# Nanobody substitutions against a YcfA-like protein

The target is a YcfA-like protein from the Terrabacteria group.

Target sequence: MPSKEVKELVKKLESQGFTCETTRKNHIKVRANGKLITTLPATPSDYRALKNAIRLLAKAGFKN

Starting nanobody, numbered sequentially along the chain: QVQLQESGGGLVQAGGSLRLSCAASGRTISTLIMGWYRQAPGKEREFVATISTGGLTNYADSVKGRFTISRDNAKNTVYLQMNSLKPEDTAVYYCAAKEFGTLVGRGYYGGLFHYWGQGTQVTVSS

All structures here are modeled, so every effect on binding is a prediction rather than a measurement.

## The target's loops and adjoining strand

What impact does Leu56His have on the nanobody's binding strength?

Prediction: Binding strength is essentially unaffected. In the binder's CDR2 loop, Leu56 rests against target Gln16 and Gly17, where a helix ends. Histidine keeps these contacts and adds a hydrogen bond to the backbone of target Ser15, which may only repay the cost of taking a polar group out of water. The starting design remains the current lead.

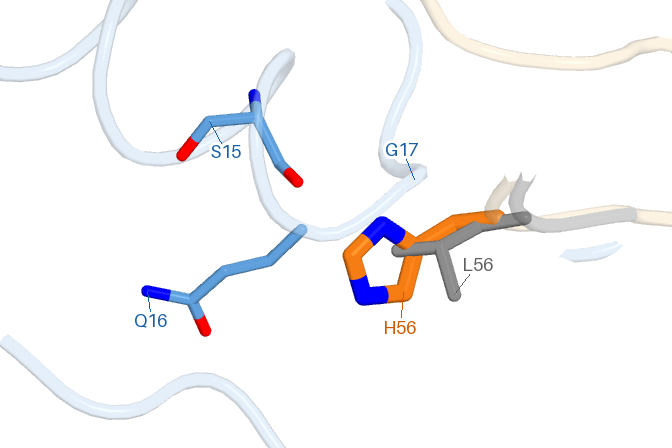
Leu56His is shown beside target Ser15, Gln16 and Gly17, with the old side chain gray, the new one orange and target residues blue. In every panel, a dashed line is a polar contact in that particular model; the text goes by what most predictions agree on, which may be fewer bonds.

Will the target be bound less tightly after Tyr109Ala and Leu112Phe?

Prediction: No, about equally tightly. Both positions lie in CDR3, where neither tyrosine nor alanine at 109 touches the target steadily. Phe112 keeps leucine's contact with target Thr19 but exchanges Glu21 for Glu14 and Cys20, while binder Asn58 loses a hydrogen bond. Gains and losses may cancel, and neither substitution is kept.

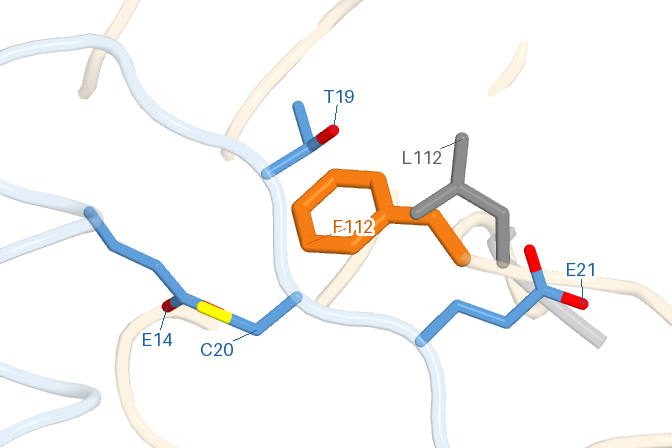
Leu112Phe is shown with target Glu14, Thr19, Cys20 and Glu21.

Briefly, what do Asn58Tyr and Gly110Tyr do to binding?

Prediction: They impair it. In CDR2, Asn58 hydrogen-bonds to the backbones of target Gly17 and Asn33, bridging two loops, while Gly110 in CDR3 has no steady contact. The variant cannot be placed reliably on the target, so crowding by either new ring is only a guess.

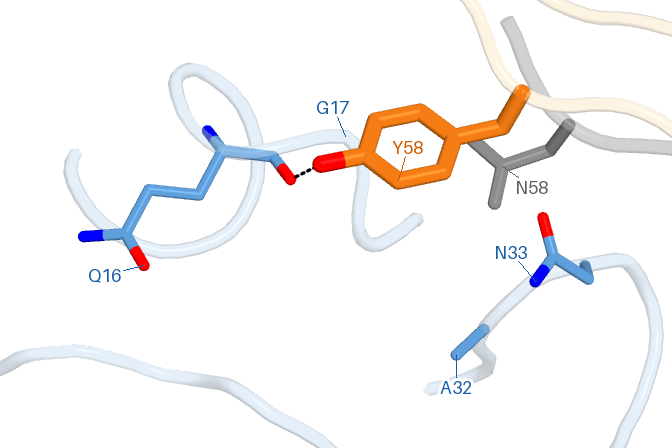
Asn58Tyr is shown with target Gln16, Gly17, Ala32 and Asn33.

How does Leu112Pro affect binding strength?

Prediction: Binding strength increases. Proline lies against the same target strand residues as leucine, Thr19 and Glu21, and the backbone of binder Gly110 gains a hydrogen bond to target Arg31. Proline's ring restricts the backbone and may hold CDR3 in a suitable shape, which phenylalanine could not do in the same way. This variant becomes the current lead.

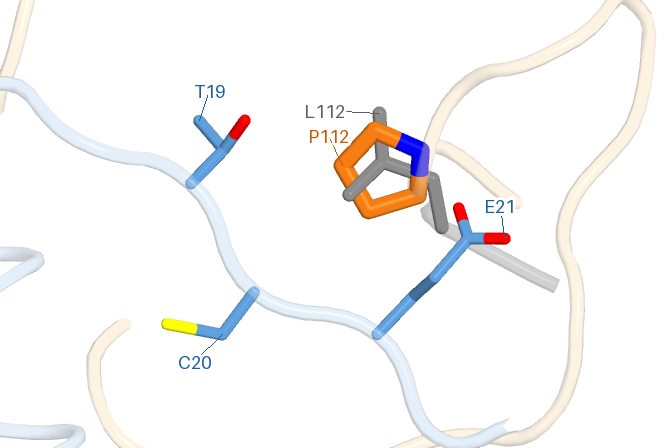
Leu112Pro is shown with target Thr19, Cys20 and Glu21.

Is the target held less tightly after Thr102Asp and Gly105Tyr?

Prediction: No, more tightly. In CDR3, residue 102 only grazes target Glu14 before and after. Gly105 hardly reaches the target, whereas Tyr105 lies along Thr22, Thr23 and Arg24. The backbones of binder Leu103 and Gly111 also gain hydrogen bonds to target Thr22 and Glu21, respectively. The added aromatic surface plausibly helps, though neither substitution is tested alone. Both join the current lead.

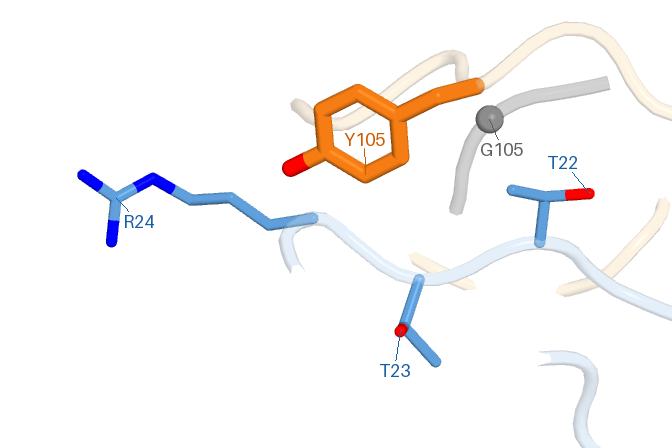
Gly105Tyr is shown with target Thr22, Thr23 and Arg24.

In short, what does Asn58Pro do to binding?

Prediction: It has no clear effect. Proline sits against target Gly17 and Asn33 but cannot donate asparagine's hydrogen bonds, and binder Gly111 loses its bond to target Glu21. Nonpolar contact may compensate, suggesting that position 58 can manage without hydrogen bonds. The current lead keeps Asn58.

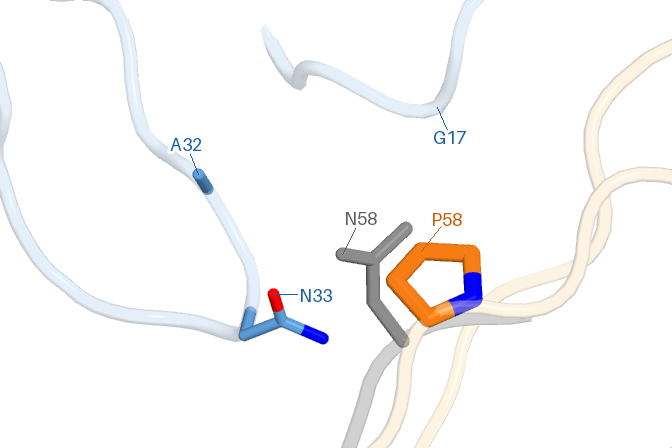
Asn58Pro is shown with target Gly17, Ala32 and Asn33.

## Around the target helix

What impact do Ile33Trp and Phe100Met have on binding strength?

Prediction: Binding strength decreases sharply. In the current lead, Ile33 of CDR1 touches target Glu14, and Phe100 of CDR3 covers Lys11, Glu14 and Ser15 on the target helix. The variant has no dependable modeled arrangement, so the harm could come from tryptophan's bulk, the missing phenyl ring or both.

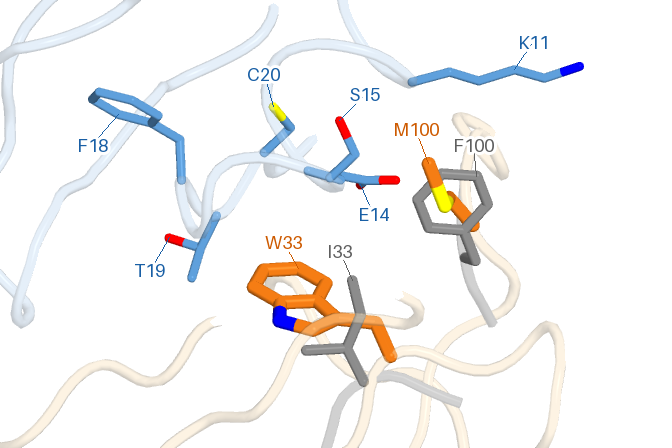
Ile33Trp and Phe100Met are shown with target residues including Lys11, Glu14 and Ser15.

Will the target be bound less tightly after Ile33Phe alone?

Prediction: Yes, far less tightly. The ring meets target Gly17 and Thr19 instead of Glu14. Binder Lys98 gains a hydrogen bond to the backbone of target Cys20, but binder Asn58 loses its bond to target Asn33. An aromatic side chain may be too large here, shifting the surrounding interface.

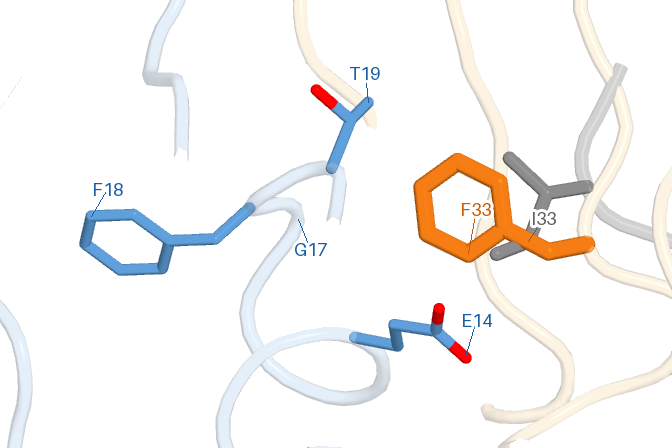
Ile33Phe is shown with target Glu14, Gly17, Phe18 and Thr19.

Briefly, what does Phe100Pro mean for binding?

Prediction: It impairs it. Proline only brushes target Lys11 and Glu14, giving up phenylalanine's broad coverage of the helix. Hydrogen bonds from binder Asn58 to target Asn33 and from binder Leu103 to target Thr22 also disappear. New contacts made by those two binder residues apparently do not make up the loss.

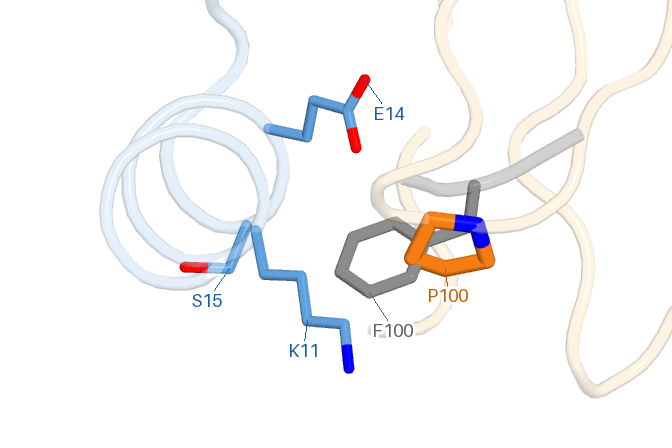
Phe100Pro is shown with target Lys11, Glu14 and Ser15.

## The CDR2 contact patch and neighboring surfaces

How do Asn58His and Gly111Glu affect binding strength?

Prediction: Binding strength decreases. Histidine touches target Gly17 and Asn33 without asparagine's hydrogen bonds. In CDR3, Glu111 loses glycine's backbone bond to target Glu21 and only skims that residue. Both positions give up polar contacts, so this variant alone cannot show which is responsible.

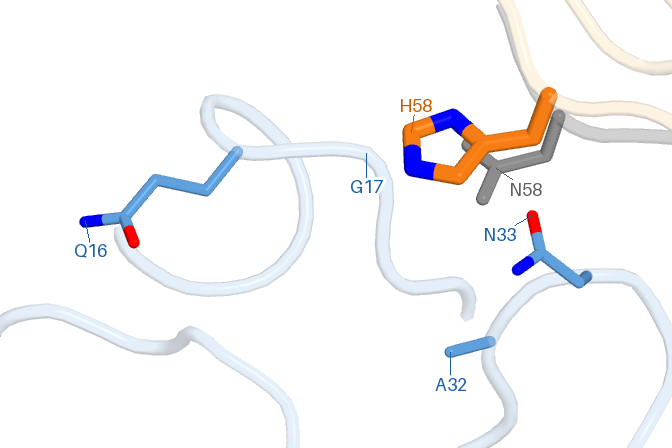
Asn58His is shown with target Gln16, Gly17, Ala32 and Asn33.

Is the target held less tightly after Asn58Met and Gly111Glu?

Prediction: No, more tightly. Methionine also gives up the hydrogen bonds, but it reaches target Phe18 and Ala32 as well as Gly17 and Asn33. Glu111 again only skims target Glu21, and binder Pro112 leaves target Thr19. Only position 58 differs from the previous variant, so methionine outperforms histidine, probably because its flexible, nonpolar chain fits between the target loops. Both substitutions enter the current lead.

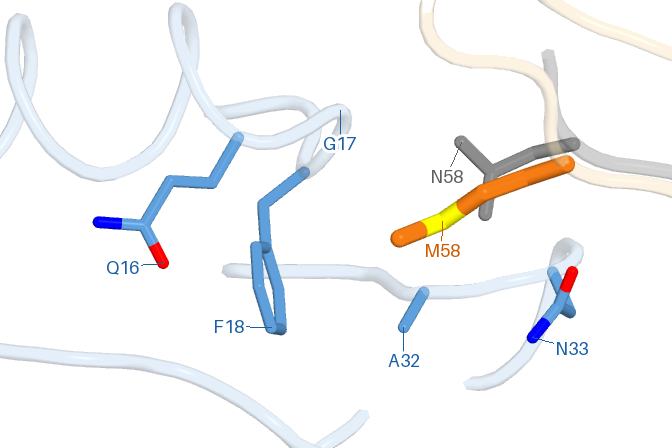
Asn58Met is shown with target Gly17, Phe18, Ala32 and Asn33.

What do Ile33Trp and Tyr105Glu do to binding?

Prediction: They impair it greatly. The substitutions replace the isoleucine against target Glu14 and the ring along target Thr22 to Arg24. No trustworthy complex emerges to show new contacts. The result fits the poor showing of aromatics at 33, although Glu105 may contribute.

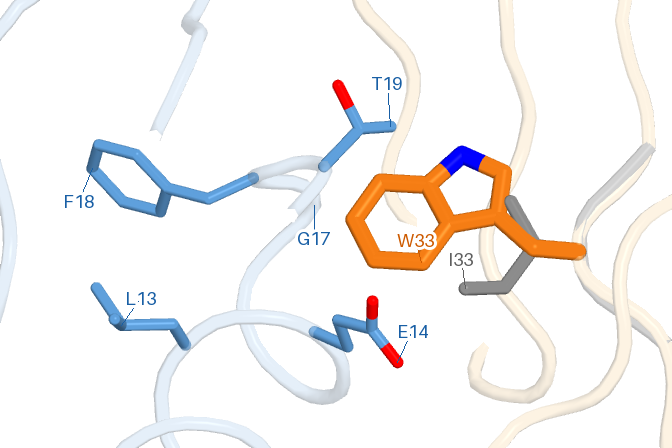
Ile33Trp is laid onto the earlier design's pose, near target Leu13, Glu14, Gly17, Phe18 and Thr19.

What impact does Met58Asn have on binding strength?

Prediction: Binding strength decreases. Asparagine regains a hydrogen bond to the backbone of target Gly17 and still touches Asn33, but loses Phe18 and Ala32. With binder Glu111 held constant, this isolates methionine's benefit and suggests that filling the space matters more than making that bond.

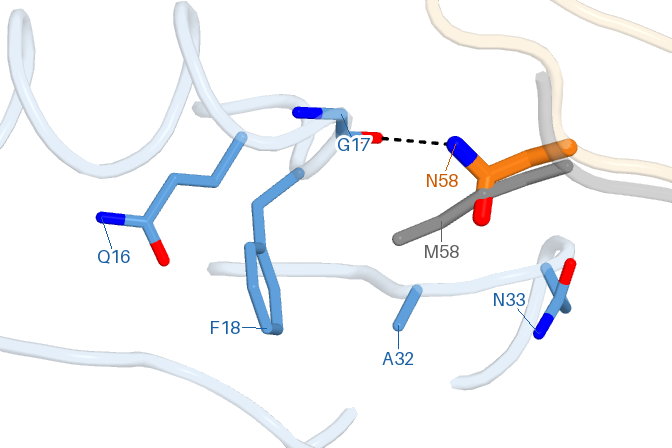
Met58Asn is shown with target Gly17, Phe18, Ala32 and Asn33.

Will the target be bound less tightly after Tyr59Ser and Tyr105Arg?

Prediction: No, about equally tightly. Residue 59 in CDR2 bonds to target Asn33 through its own backbone, which serine preserves. Arg105 loses target Thr22 but still lies along Thr23 and Arg24. Its long chain may stand in for the ring, despite bringing positive charges together. The current lead is unchanged.

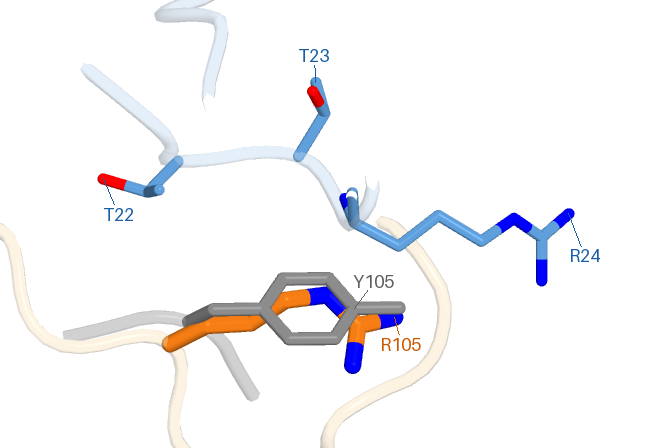
Tyr105Arg is shown with target Thr22, Thr23 and Arg24.

## Across the helix, strand and loops

Briefly, what do Phe100Trp and Asp102Glu mean for binding?

Prediction: They impair it. Tryptophan keeps the helix contacts and adds a hydrogen bond to the backbone of target Lys11, while Glu102 remains at the fringe of target Glu14. Binder Ser52 and Lys98 gain hydrogen bonds too, but Tyr105 loses its whole patch on target Thr22 to Arg24. The larger side chains may reposition CDR3, sacrificing more along the strand than they gain elsewhere.

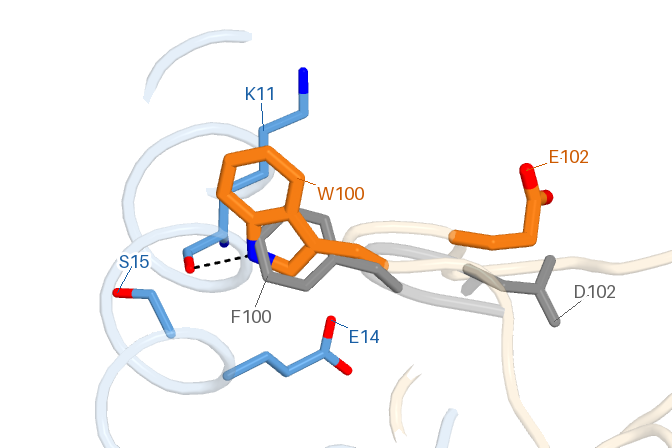
Phe100Trp and Asp102Glu are shown with target Lys11, Glu14 and Ser15.

How does Glu111Gly affect binding strength?

Prediction: Binding strength decreases. Either residue makes only glancing contact with target Glu21, and binder Pro112 even regains target Thr19. Glutamate is therefore favored in the current lead, but the contacts do not explain why.

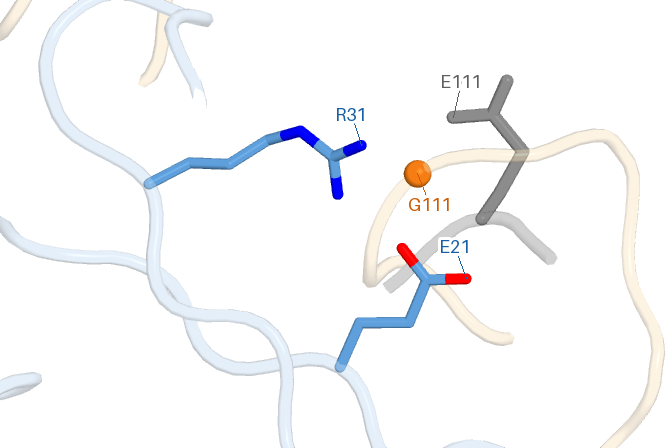
Glu111Gly is shown with target Glu21 and Arg31.

Is the target held less tightly after Ile33Trp and Glu111Arg?

Prediction: Yes, much less tightly. Tryptophan again replaces the compact side chain against target Glu14, while arginine reverses the binder's charge near target Glu21. The variant's placement is too uncertain for contacts to be read. Bulk at 33 is the likelier cause, though losing Glu111 may add to it.

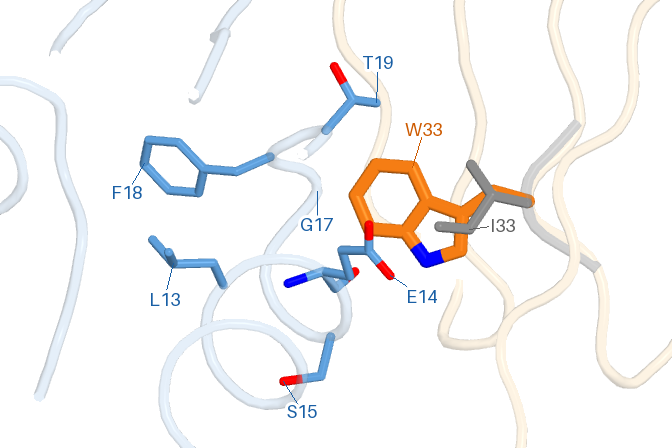
Ile33Trp is laid onto the earlier design's pose, near target residues including Glu14, Ser15, Gly17 and Thr19.

In short, what do Met58Gln and Gly101His do to binding?

Prediction: They impair it severely. Glutamine hydrogen-bonds to the backbones of target Gly17 and Asn33 but no longer reaches Phe18. In CDR3, His101 keeps glycine's backbone bond to target Glu14 and leans on target Lys11, which binder Phe100 stops covering. Crowding at the helix and poorer nonpolar contact at 58 are both plausible, and they cannot be separated here.

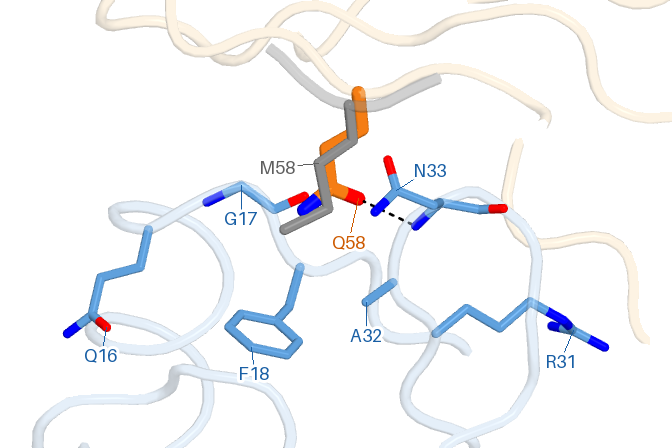
Met58Gln is shown with target Gly17, Phe18, Ala32 and Asn33.

What impact do Leu56Tyr and Met58Asn have on binding strength?

Prediction: Binding strength decreases greatly. Tyr56 touches target Gly17 as well as Gln16, while Asn58 trades methionine's wider reach for hydrogen bonds to the backbones of target Gly17 and Asn33. The drop exceeds that of Met58Asn alone, suggesting an added cost from tyrosine that its contacts leave unexplained.

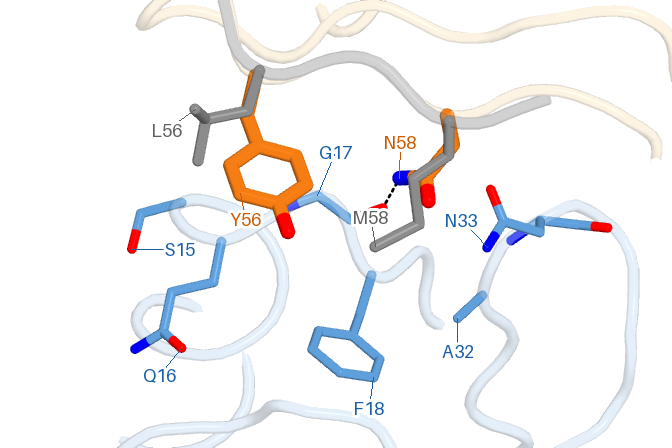
Leu56Tyr and Met58Asn are shown with target Gln16, Gly17, Phe18, Ala32 and Asn33.

## The whole interface

The best design is the current lead, carrying Asn58Met, Thr102Asp, Gly105Tyr, Gly111Glu and Leu112Pro. It is predicted to bind far better than the starting nanobody, and its interface is modeled with confidence.

Final sequence: QVQLQESGGGLVQAGGSLRLSCAASGRTISTLIMGWYRQAPGKEREFVATISTGGLTMYADSVKGRFTISRDNAKNTVYLQMNSLKPEDTAVYYCAAKEFGDLVYRGYYGEPFHYWGQGTQVTVSS

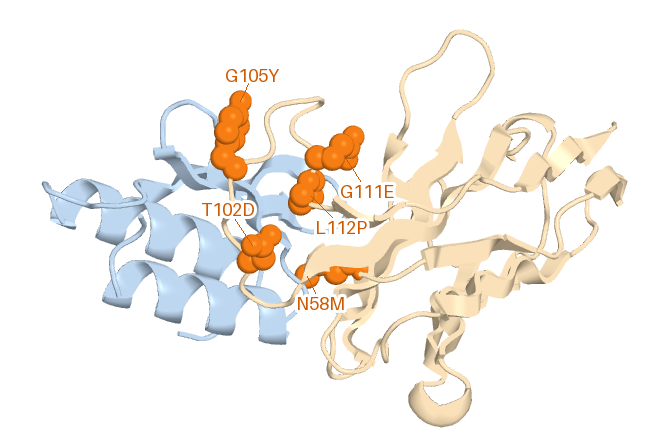
The final complex is shown with the target pale blue, the binder pale orange and side chains that differ from the start as orange spheres.

At the target helix, the predictions favor a binder with compact Ile33 and the phenyl ring of Phe100. Binder Lys98 forms a salt bridge with target Glu14, which also bonds to the backbone of binder Gly101.

Between the target loops, they favor flexible, nonpolar Met58 over asparagine or histidine. Nearby, binder residue 59 contributes through its backbone, framework Phe47 rests on target Asn33 and Gly34, and framework Asp61 pairs with target Lys35. No variant tests binder positions 47, 61 or 98.

Along the target strand, the favored binder has rigid Pro112 and a large side chain at 105, such as tyrosine. Its nonpolar Leu103 and Phe113 supply further contact, though neither is varied. Glu111 helps for unclear reasons, and Asp102 has no separately established benefit.

Above all, the predictions argue against aromatic residues at binder position 33. They also disfavor proline at 100, while paired substitutions suggest caution with Tyr56, Trp100 and His101. On this target they tend to favor side chains that fill available space without displacing their neighbors, and extra hydrogen bonds alone are a poor guide.